# Designing a minibinder against a MarR family regulator

The target, a MarR family transcriptional regulator from Burkholderiales, poses a mixed chemical problem. Its helices present leucines, alanines and aromatic rings among arginines and glutamates, and a glycine-containing turn adds backbone polar groups. A binder has to cover the nonpolar surface without leaving buried polar atoms unpaired. All structures and binding effects here are computed, and none has been measured.

Target sequence: MENMKTPTDSQLMAVSAALPVLARAYRAAADKVLAGYGLSQATAWPVILAGRLGDGLRQGALAEALGIEGPSLVRLLDHLVSAGLIERREDPSDRRARTLHLTESGQALRAKLEDVLTRIRRELFKGIDADDVAACLRVFEQLTLALAQGVPMPDGLRPEPAGTRAGRDGHALERAAGEKASGKP

Starting binder: SIRDLIDILRRILKRGNLSPHIRRFAETFLRILEASENSDDKDDDSGRIARFVAKFIIFVLIV

Computed backbone of the complex, before any changes:
Amino acid sequence: MENMKTPTDSQLMAVSAALPVLARAYRAAADKVLAGYGLSQATAWPVILAGRLGDGLRQGALAEALGIEGPSLVRLLDHLVSAGLIERREDPSDRRARTLHLTESGQALRAKLEDVLTRIRRELFKGIDADDVAACLRVFEQLTLALAQGVPMPDGLRPEPAGTRAGRDGHALERAAGEKASGKP
Amino acid sequence: SIRDLIDILRRILKRGNLSPHIRRFAETFLRILEASENSDDKDDDSGRIARFVAKFIIFVLIV
């Protein structure tokens, strides 16, 4: 052990167990506060994301951002259009393309929802050191890249220097981690 | 689709108030997705990984 500090198995288990619990609890807390504005989380998030991603977003892109199938999005958009928050427009050059546009009321609602979310974040992170948050972001970055390879072992993920593929076609080579990465004491 | 995800990441990167950490995430994942789109020999994992990366980024980084 050459002065390296490795997390203990207990620490790894605690973080791994906390991730799904915190994700659900955080979402539930945000949804509870947003409900006080008369909107469900299923209605509020399309408005928030359409505003964040900019005017003229395609329906398919919003469905991707929400993580839902296209037919579910159509029903949801019908409600938002009926509420006067979003308009659908046809692209004159491609009649099968529909773009989404927040109305003036939709932008006003989005601004209020963004302020609410900012206040929730400030309360939840109150008293947490900025260096601890930065460390957390570094951990999440590494976990995100490792999981994007489709294998939980981190040695299948390579840095992406100029001219080098991440792990040699990163997703596929994660499967080969057993013979390449494990051989280096 | 990968094309929609690339559009989303490019829209995120146009925001002027993006933190350096979030920008680096978005740029890294955009590079990965663009490489996958330009390959003539896309593997079966490209679509799955693309969906994971964009779902994680959009859900975590935008919220």
């Amino acid at each position: 052990m050459e002065n390296m500090k490795t997390p203990t198995d207990s620490q790894l288990m605690a973080v791994s167990a906390a991730l799904p619990v915190l994700a659900r609890a955080y979402r539930a807390a945000a949804d509870k506060v947003l409900a006080g504005y008369g909107l469900s989380q299923a209605t509020a998030w399309p408005v928030i994301l359409a505003g964040r991603l900019g005017d003229g977003l395609r329906q398919g892109a919003l469905a991707e951002a929400l993580g839902i199938e296209g037919p579910s999005l159509v029903r949801l958009l019908d409600h938002l259009v009926s509420a006067g928050l979003i308009e659908r427009r046809e692209d004159p050059s491609d009649r099968r393309a529909r773009t989404l546009h927040l109305t003036e009321s939709g932008q006003a609602l989005r601004a209020k929802l963004e302020d609410v979310l900012t206040r929730i974040r400030r309360e939840l992170f109150k008293g947490i050191d900025a260096d601890d948050v930065a460390a957390c972001l570094r951990v999440f970055e590494q976990l995100t890249l490792a999981l994007a390879q489709g294998v939980p072992m981190p040695d299948g993920l390579r840095p992406e220097p100029a001219g080098t593929r991440a792990g040699r076609d990163g997703h596929a080579l994660e499967r080969a981690a057993g013979e390449k990465a494990s051989g280096k004491p | 689709s990968i094309r929609d995800l690339i559009d989303i990441l490019r829209r995120i990167l146009k925001r002027g108030n993006l933190s350096p950490h979030i920008r680096r995430f978005a740029e890294t994942f955009l590079r990965i997705l663009e490489a996958s789109e330009n390959s003539d020999d896309k593997d079966d994992d490209s679509g799955r990984i693309a969906r994971f990366v964009a779902k994680f980024i959009i859900f975590v980084l935008i919220v």

The binder has 63 residues in three helices. Helix 1 lies along the target's Leu53 to Glu64 segment, helix 2 meets target Glu141 and Thr144, and helix 3 reaches target Ala65 and Ala148. Each candidate carries several binder mutations and is compared with the reference, the best design so far.

## 1. D4S+R15I+D45H+V63A

Binder Asp4 rests on target Ala61, close to the like charge of Glu64. Binder Arg15 grazes target Arg52, Asp45 has no steady partner, and the Val63 backbone hydrogen-bonds to target Arg121.

Predicted affinity is essentially unchanged, so the starting design remains the reference. Ser4 loses both the packing and the repulsion, which may cancel. Ile15 leans on target Arg52, His45 brushes Gln149, and Ala63 adds a backbone bond to Tyr26, with no net benefit.

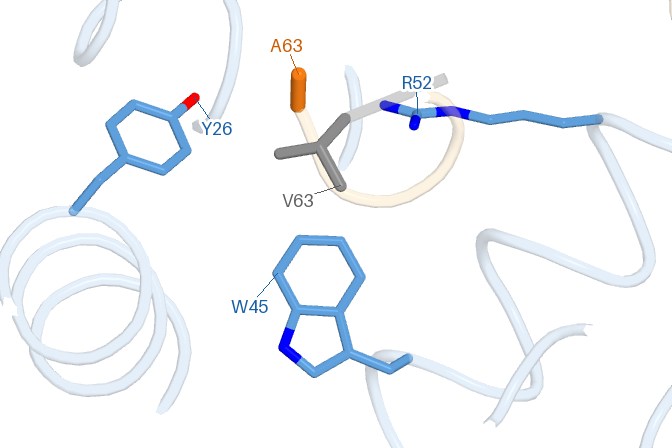
V63A near target Tyr26, Trp45 and Arg52, with the old side chain gray, the new one orange and target residues blue. These views use one predicted model apiece and draw its polar contacts as dashes; some don't hold up in repeat predictions, and the text doesn't count them.

## 2. D7F+I8F+I12L+S46L

In the binder, Asp7 skims target Leu57, Ile8 lies against target Leu53 and Ala61, Ile12 also meets Leu53, and Ser46 is free of the target.

Predicted affinity decreases sharply, and no reliable pose emerges. Adjacent phenylalanines may be too bulky for this close-fitting face, though that is only an inference.

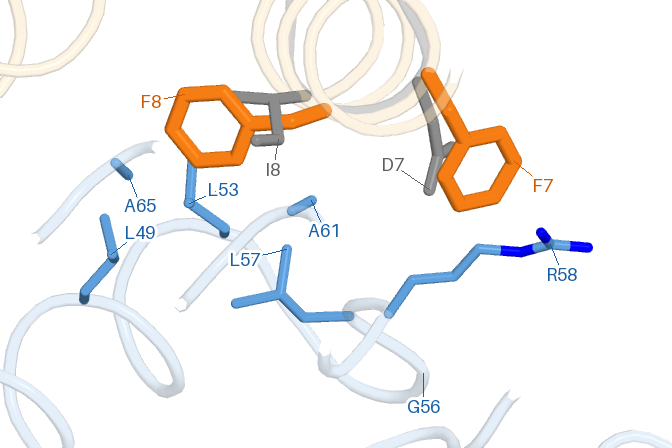
I8F and D7F beside target Leu53, Leu57, Arg58 and Ala61.

## 3. D4P+R24Y+I32Y+I49E

Besides Asp4, which sits on target Ala61, this changes binder Arg24, salt-bridged to target Glu141. Binder Ile32 has no steady contact, and Ile49 just reaches target Ala148.

The result is a decrease in predicted affinity, with the placement uncertain. Tyrosine cannot form the salt bridge, proline may disturb helix 1, and glutamate at a hydrophobic position could unsettle the fold.

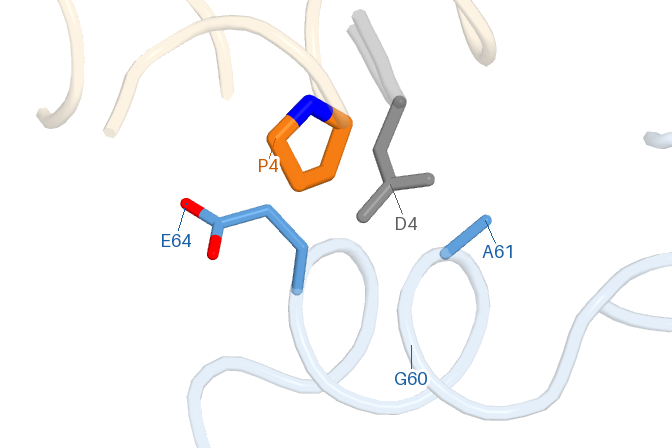
D4P beside target Gly60, Ala61 and Glu64.

## 4. G16M+A54R+K55R+I62F

Binder Gly16, Ala54 and Lys55 make no steady target contacts. Ile62, near the binder's C terminus, only grazes target Leu49 and Arg52.

Predicted affinity increases, and all four mutations enter the reference. Phe62 settles against target Arg27, Trp45, Leu49 and Leu66, plausibly filling a largely hydrophobic patch that isoleucine hardly reached. Arg54 forms a salt bridge with target Glu64, and the unchanged binder Arg15 now bonds to the backbone of target Gly51 and Arg52. Met16 and Arg55 stay off the target. The credit cannot be divided.

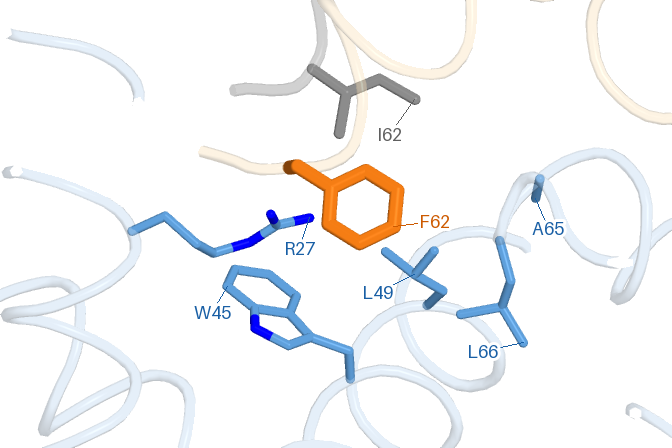
I62F among target Arg27, Trp45, Leu49 and Leu66, with the old binder laid onto the new pose.

## 5. R11K+R48L+R54F+V63H

Binder Arg11 hydrogen-bonds to the target backbone from Leu53 through Gly56 and lies against Leu53 and Leu57. Binder Arg48 skims target Gln149 to Val151, Arg54 pairs with target Glu64, and the Val63 backbone bonds to target Arg52 and Arg121.

A large decrease in predicted affinity follows, without a dependable pose. Lysine keeps the charge but lacks the broad guanidinium group that can span several carbonyls, a plausible cost alongside the loss of the Arg54 salt bridge.

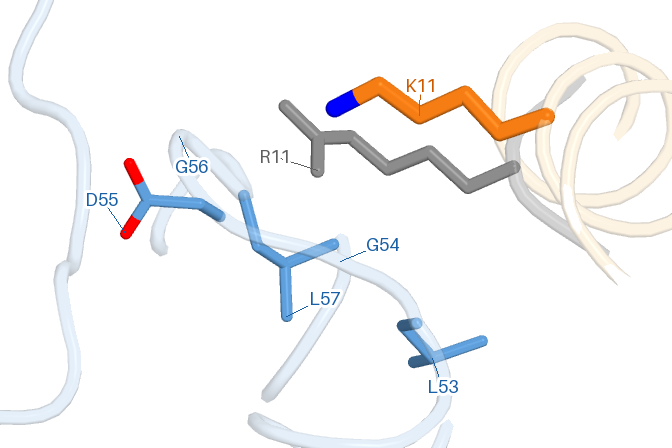
R11K at the target segment from Leu53 to Leu57.

## 6. R15Q+R48E+F52L+L61G

Binder Arg15 bonds to the target backbone from Gly51 to Leu53, while Arg48 is peripheral. Binder Phe52 covers target Leu147 and Ala148, and Leu61 nestles against target Leu49, Leu53 and Ala65.

Predicted affinity decreases. Gln15 stays against the target but forms none of those bonds, and Gly61 retains only its backbone bond to target Arg52. Leu52 keeps the old partners, Glu48 has none, and binder His21 loses target Glu141. The losses at 15 and 61 seem the likeliest causes.

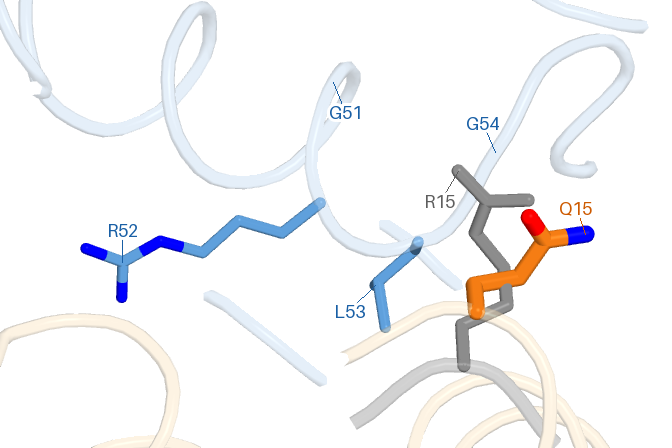
R15Q beside target Gly51, Arg52, Leu53 and Gly54.

## 7. R48Y+F52W+R54H+F62R

Binder Arg48 again only skims the target, Phe52 lies on target Leu147 and Ala148, Arg54 pairs with target Glu64, and Phe62 occupies the patch at target Trp45.

Predicted affinity holds about level, and the reference stays. Arg62 still lies against target Trp45 and Leu49 and bonds to the Leu66 backbone, though near the like charge of Arg27. Trp52 and His54 bond to the backbone of target Leu147 and Glu64, respectively, while Tyr48 remains marginal. These bonds may offset the lost salt bridge and ring.

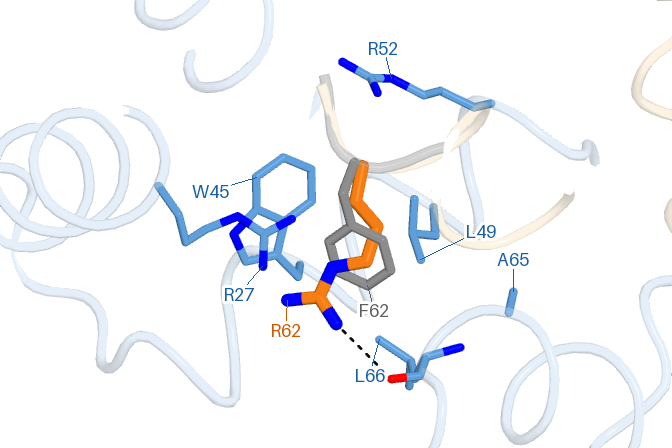
F62R among target Arg27, Trp45, Leu49 and Leu66.

## 8. L5Q+S19T+H21A+T28S

Binder Leu5 lies against target Glu64, and His21 touches and hydrogen-bonds to target Glu141. Binder Ser19 and Thr28 have no steady partners.

Here predicted affinity increases, making this the reference. The pose shifts. Gln5 hydrogen-bonds to target Glu64, probably a better match for a carboxylate than leucine. Ala21 stays against target Glu141, which Thr19 now brushes, and Ser28 remains free. The smaller residue at 21 may let helix 2 seat differently.

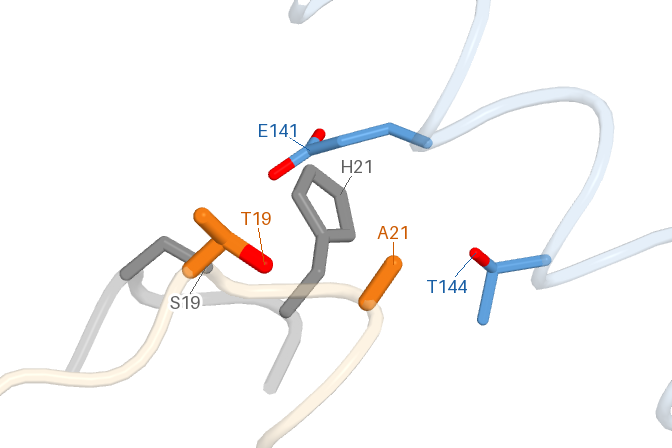
H21A and S19T near target Glu141 and Thr144.

## 9. R3E+I12T+F59L+F62Y

Binder Arg3 rests against the like-charged target Arg58, Ile12 grazes target Leu53, Phe59 has no steady contact, and Phe62 sits in the Trp45 patch of the target.

Predicted affinity decreases steeply, and the binder cannot be placed with confidence. Glu3 ought to suit target Arg58, so the contacts offer little explanation. Thr12 and Leu59 might weaken the binder's own core.

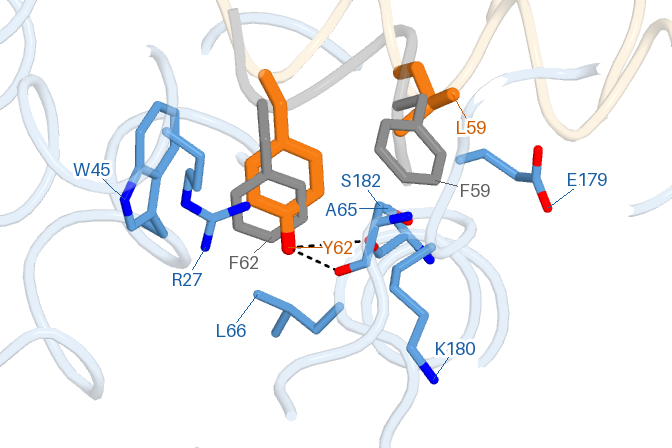
F62Y and F59L with target residues including Arg27, Trp45, Ala65 and Leu66.

## 10. S1N+R11K+F56I+F62Y

Binder Ser1 brushes target Glu64, and Phe56 now has no steady contact. Binder Arg11 holds the target's Leu53 to Gly56 backbone, and Phe62 lies against target Trp45 and its neighbors.

The decrease in predicted affinity is large. Lys11 loses the backbone bonds and touches only target Leu57. Tyr62 keeps the ring's partners and adds a bond to the target Ala65 backbone, while Asn1 and Ile56 change little. That points toward position 11, although Tyr62 is not cleared.

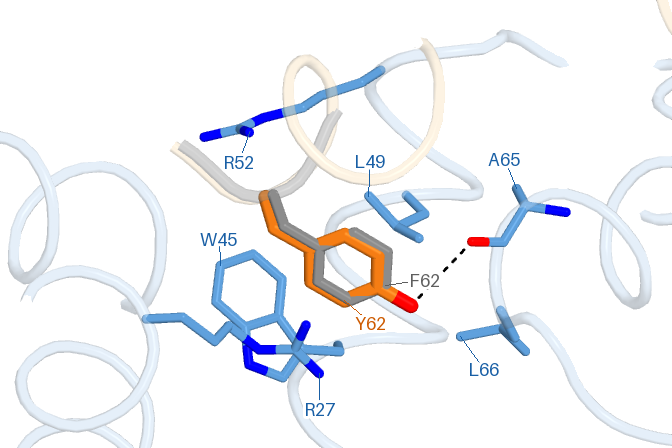
F62Y among target Arg27, Trp45, Leu49, Ala65 and Leu66.

## 11. R15N+A50Y

Binder Arg15 bonds to the backbone of target Gly51 and Arg52 and lies across Leu53 and Gly54. Binder Ala50 has no steady partner.

Predicted affinity decreases. In a shifted pose, Asn15 bonds to the backbone of target Arg52 and Leu53 but loses arginine's packing. Tyr50 bonds to target Glu64, which binder Asp4 also approaches again. Shortening residue 15 may cost more than the tyrosine returns.

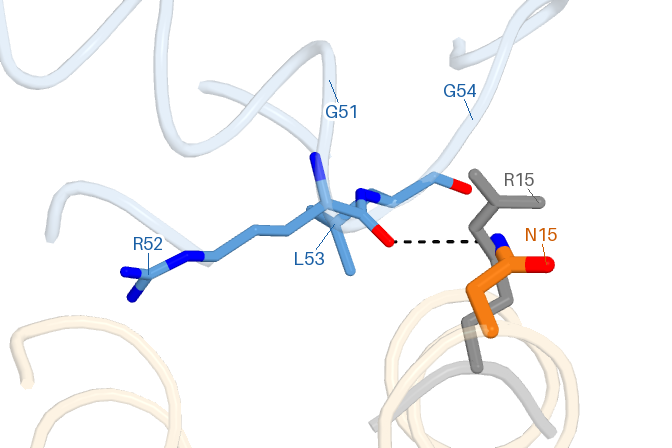
R15N beside target Gly51, Arg52, Leu53 and Gly54.

## 12. D7E+I8V

Binder Asp7 makes glancing contact with target Leu57, Arg58 and Ala61. Binder Ile8 lies against target Ala61, Glu64 and Ala65.

This pair increases predicted affinity and is carried into the reference. Glu7, a methylene longer, forms a salt bridge with target Arg58 and bonds to its backbone. Val8 keeps the two target alanines, and as the pose shifts, binder Ala21 gains target Leu145 and a backbone bond to Glu141. Longer reach beside reduced bulk may improve the seating, but neither change is tested alone.

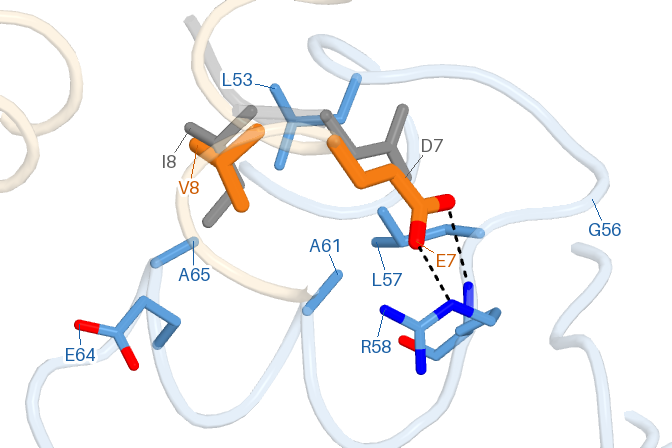
I8V and D7E facing target Arg58, Ala61, Glu64 and Ala65.

## 13. P20K+A35Y

Binder Pro20, at the start of helix 2, rests on target Glu141. Binder Ala35 makes no steady contact.

Predicted affinity decreases greatly, leaving no trustworthy pose. Lysine might be expected to suit a glutamate, so charge does not explain this. Proline may shape the helix start, or Tyr35 may crowd the fold.

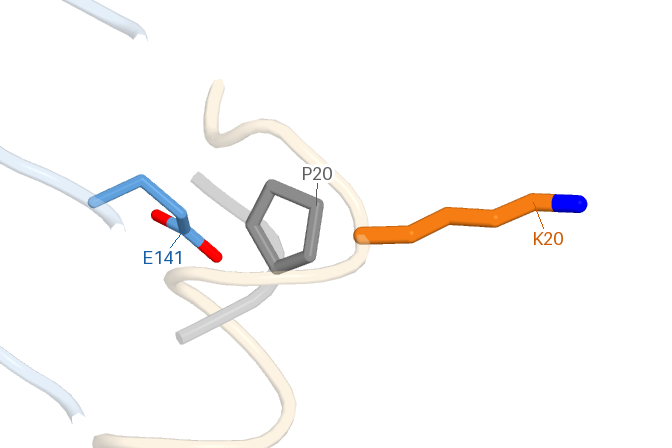
P20K near target Glu141, with the variant laid onto the earlier design's pose.

## 14. R3Y+E7T+D45N+R48Y

Binder Arg3 sits near the like charges of target Arg58 and Arg96, and Glu7 pairs with that same Arg58. Binder Asp45 and Arg48 lack steady contacts.

There is no appreciable change in predicted affinity, and the reference stands. Thr7 touches only target Ala61, and Tyr3 leaves the interface, so relief of repulsion may balance the lost salt bridge. Tyr48 meets target Pro154, and Asn45 grazes Asp155.

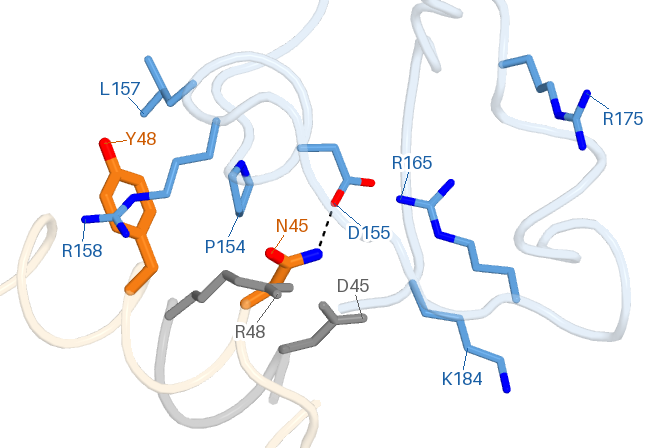
R48Y and D45N with target residues including Pro154, Asp155, Leu157 and Arg158.

## 15. R11H+F29Y+R31K+L61I

Binder Arg11 grips the target's Leu53 to Gly56 backbone, and Leu61 contacts target Leu49, Leu53 and Ala65. Binder Phe29 and Arg31 have no steady partners.

Predicted affinity decreases sharply. Of the backbone bonds, His11 keeps only that to target Leu53, and in the shifted pose binder Arg15 loses its bonds to target Gly51 and Arg52. Ile61 preserves leucine's contacts, Tyr29 reaches target Ala148, and Lys31 stays free. Histidine appears too short to span the turn.

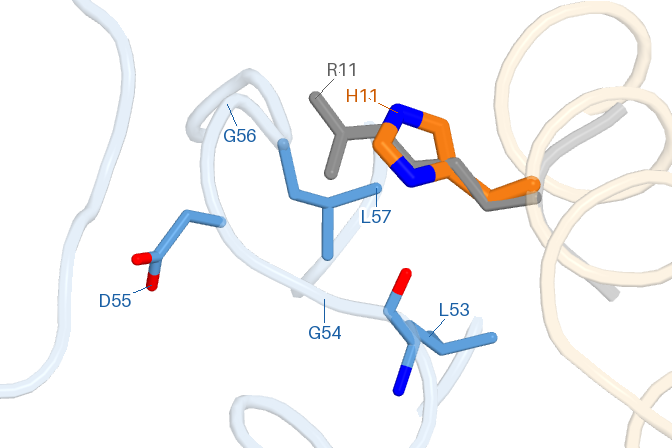
R11H at target Leu53, Gly54, Asp55, Gly56 and Leu57.

## 16. R3A+R15N+A21G+V63S

Binder Arg3 is near target Arg58 and Arg96, and Arg15 bonds along target Gly51 to Leu53. Binder Ala21 fits against target Glu141, Thr144 and Leu145, and the Val63 backbone bonds to target Arg52.

The combination decreases predicted affinity. The pose moves, Asn15 retains only target Leu53, and Gly21 scarcely reaches Glu141. Ala3 leaves the interface, while Ser63 adds a backbone bond to target Arg121. The losses at 15 and 21 probably dominate.

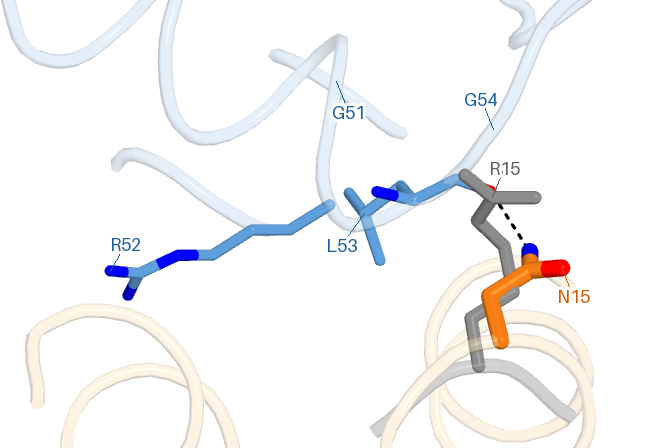
R15N against the target stretch from Gly51 to Gly54.

## 17. D4N+A21R+R24Y+I58A

Binder Asp4 lies against target Gly60, Ala61 and Glu64, bonding to the Ala61 backbone. Binder Ala21 meets target Glu141, Thr144 and Leu145, Arg24 also touches Leu145, and Ile58 skims target Ala65 and Gly67.

Predicted affinity decreases, with another shift in pose. Asn4 keeps its neighbors and bonds instead to the target Gly60 backbone. Arg21 retains only target Glu141, and Tyr24 and Ala58 lose steady contact. Arginine may be too large to let helix 2 lie close.

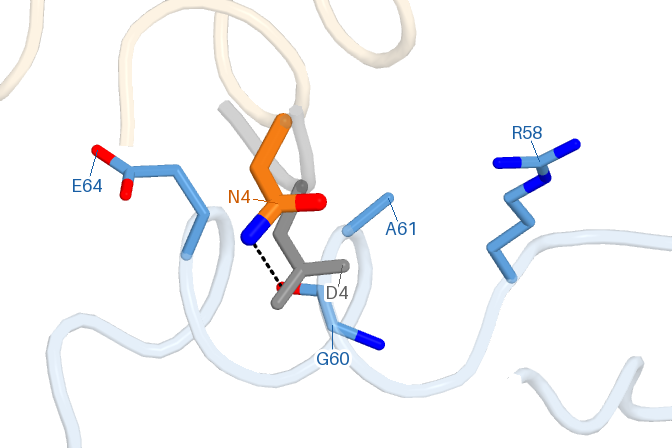
D4N near target Arg58, Gly60, Ala61 and Glu64.

## What this target wants from a binder

The best design is candidate 12, which also carries the mutations of candidates 4 and 8. Its modelled interface is confident, and its predicted affinity increases greatly over the start.

Final binder: SIRDQIEVLRRILKRMNLTPAIRRFAESFLRILEASENSDDKDDDSGRIARFVRRFIIFVLFV

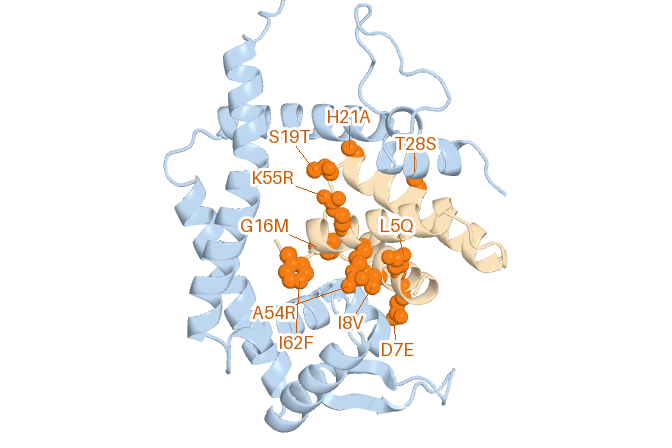
The final complex, with the target pale blue, the binder pale orange and side chains that differ from the start as orange spheres.

No mutation is tested alone, so these preferences are inferred. Above all, the predictions favor arginines at binder positions 11 and 15, reaching the target backbone from Gly51 to Gly56. Every candidate replacing Arg11 shows a large decrease in predicted affinity, and once Arg15 engages that backbone, every candidate replacing it shows a decrease.

They also favor hydrophobic side chains at the binder's C terminus: Leu61 against target Leu49, Leu53 and Ala65, and Phe62 against Trp45, Leu49 and Leu66. Arginine at 62 is tolerated in one combination, whereas tyrosine appears only in candidates that fare much worse.

On binder helix 1, the favored pattern is a compact Val8 over target Ala61 and Ala65, Gln5 for Glu64, and Glu7 for Arg58, although that salt bridge can be traded away. On helix 2 it is Pro20 and a small Ala21 at target Glu141, with Phe25 against Thr144 and Ala148.

The predictions argue against shortening either anchoring arginine, putting phenylalanines at 7 and 8, stripping 21 or 61 to glycine, or enlarging 21 to arginine. Extra contacts at peripheral positions such as 45 and 48 bring no evident predicted gain.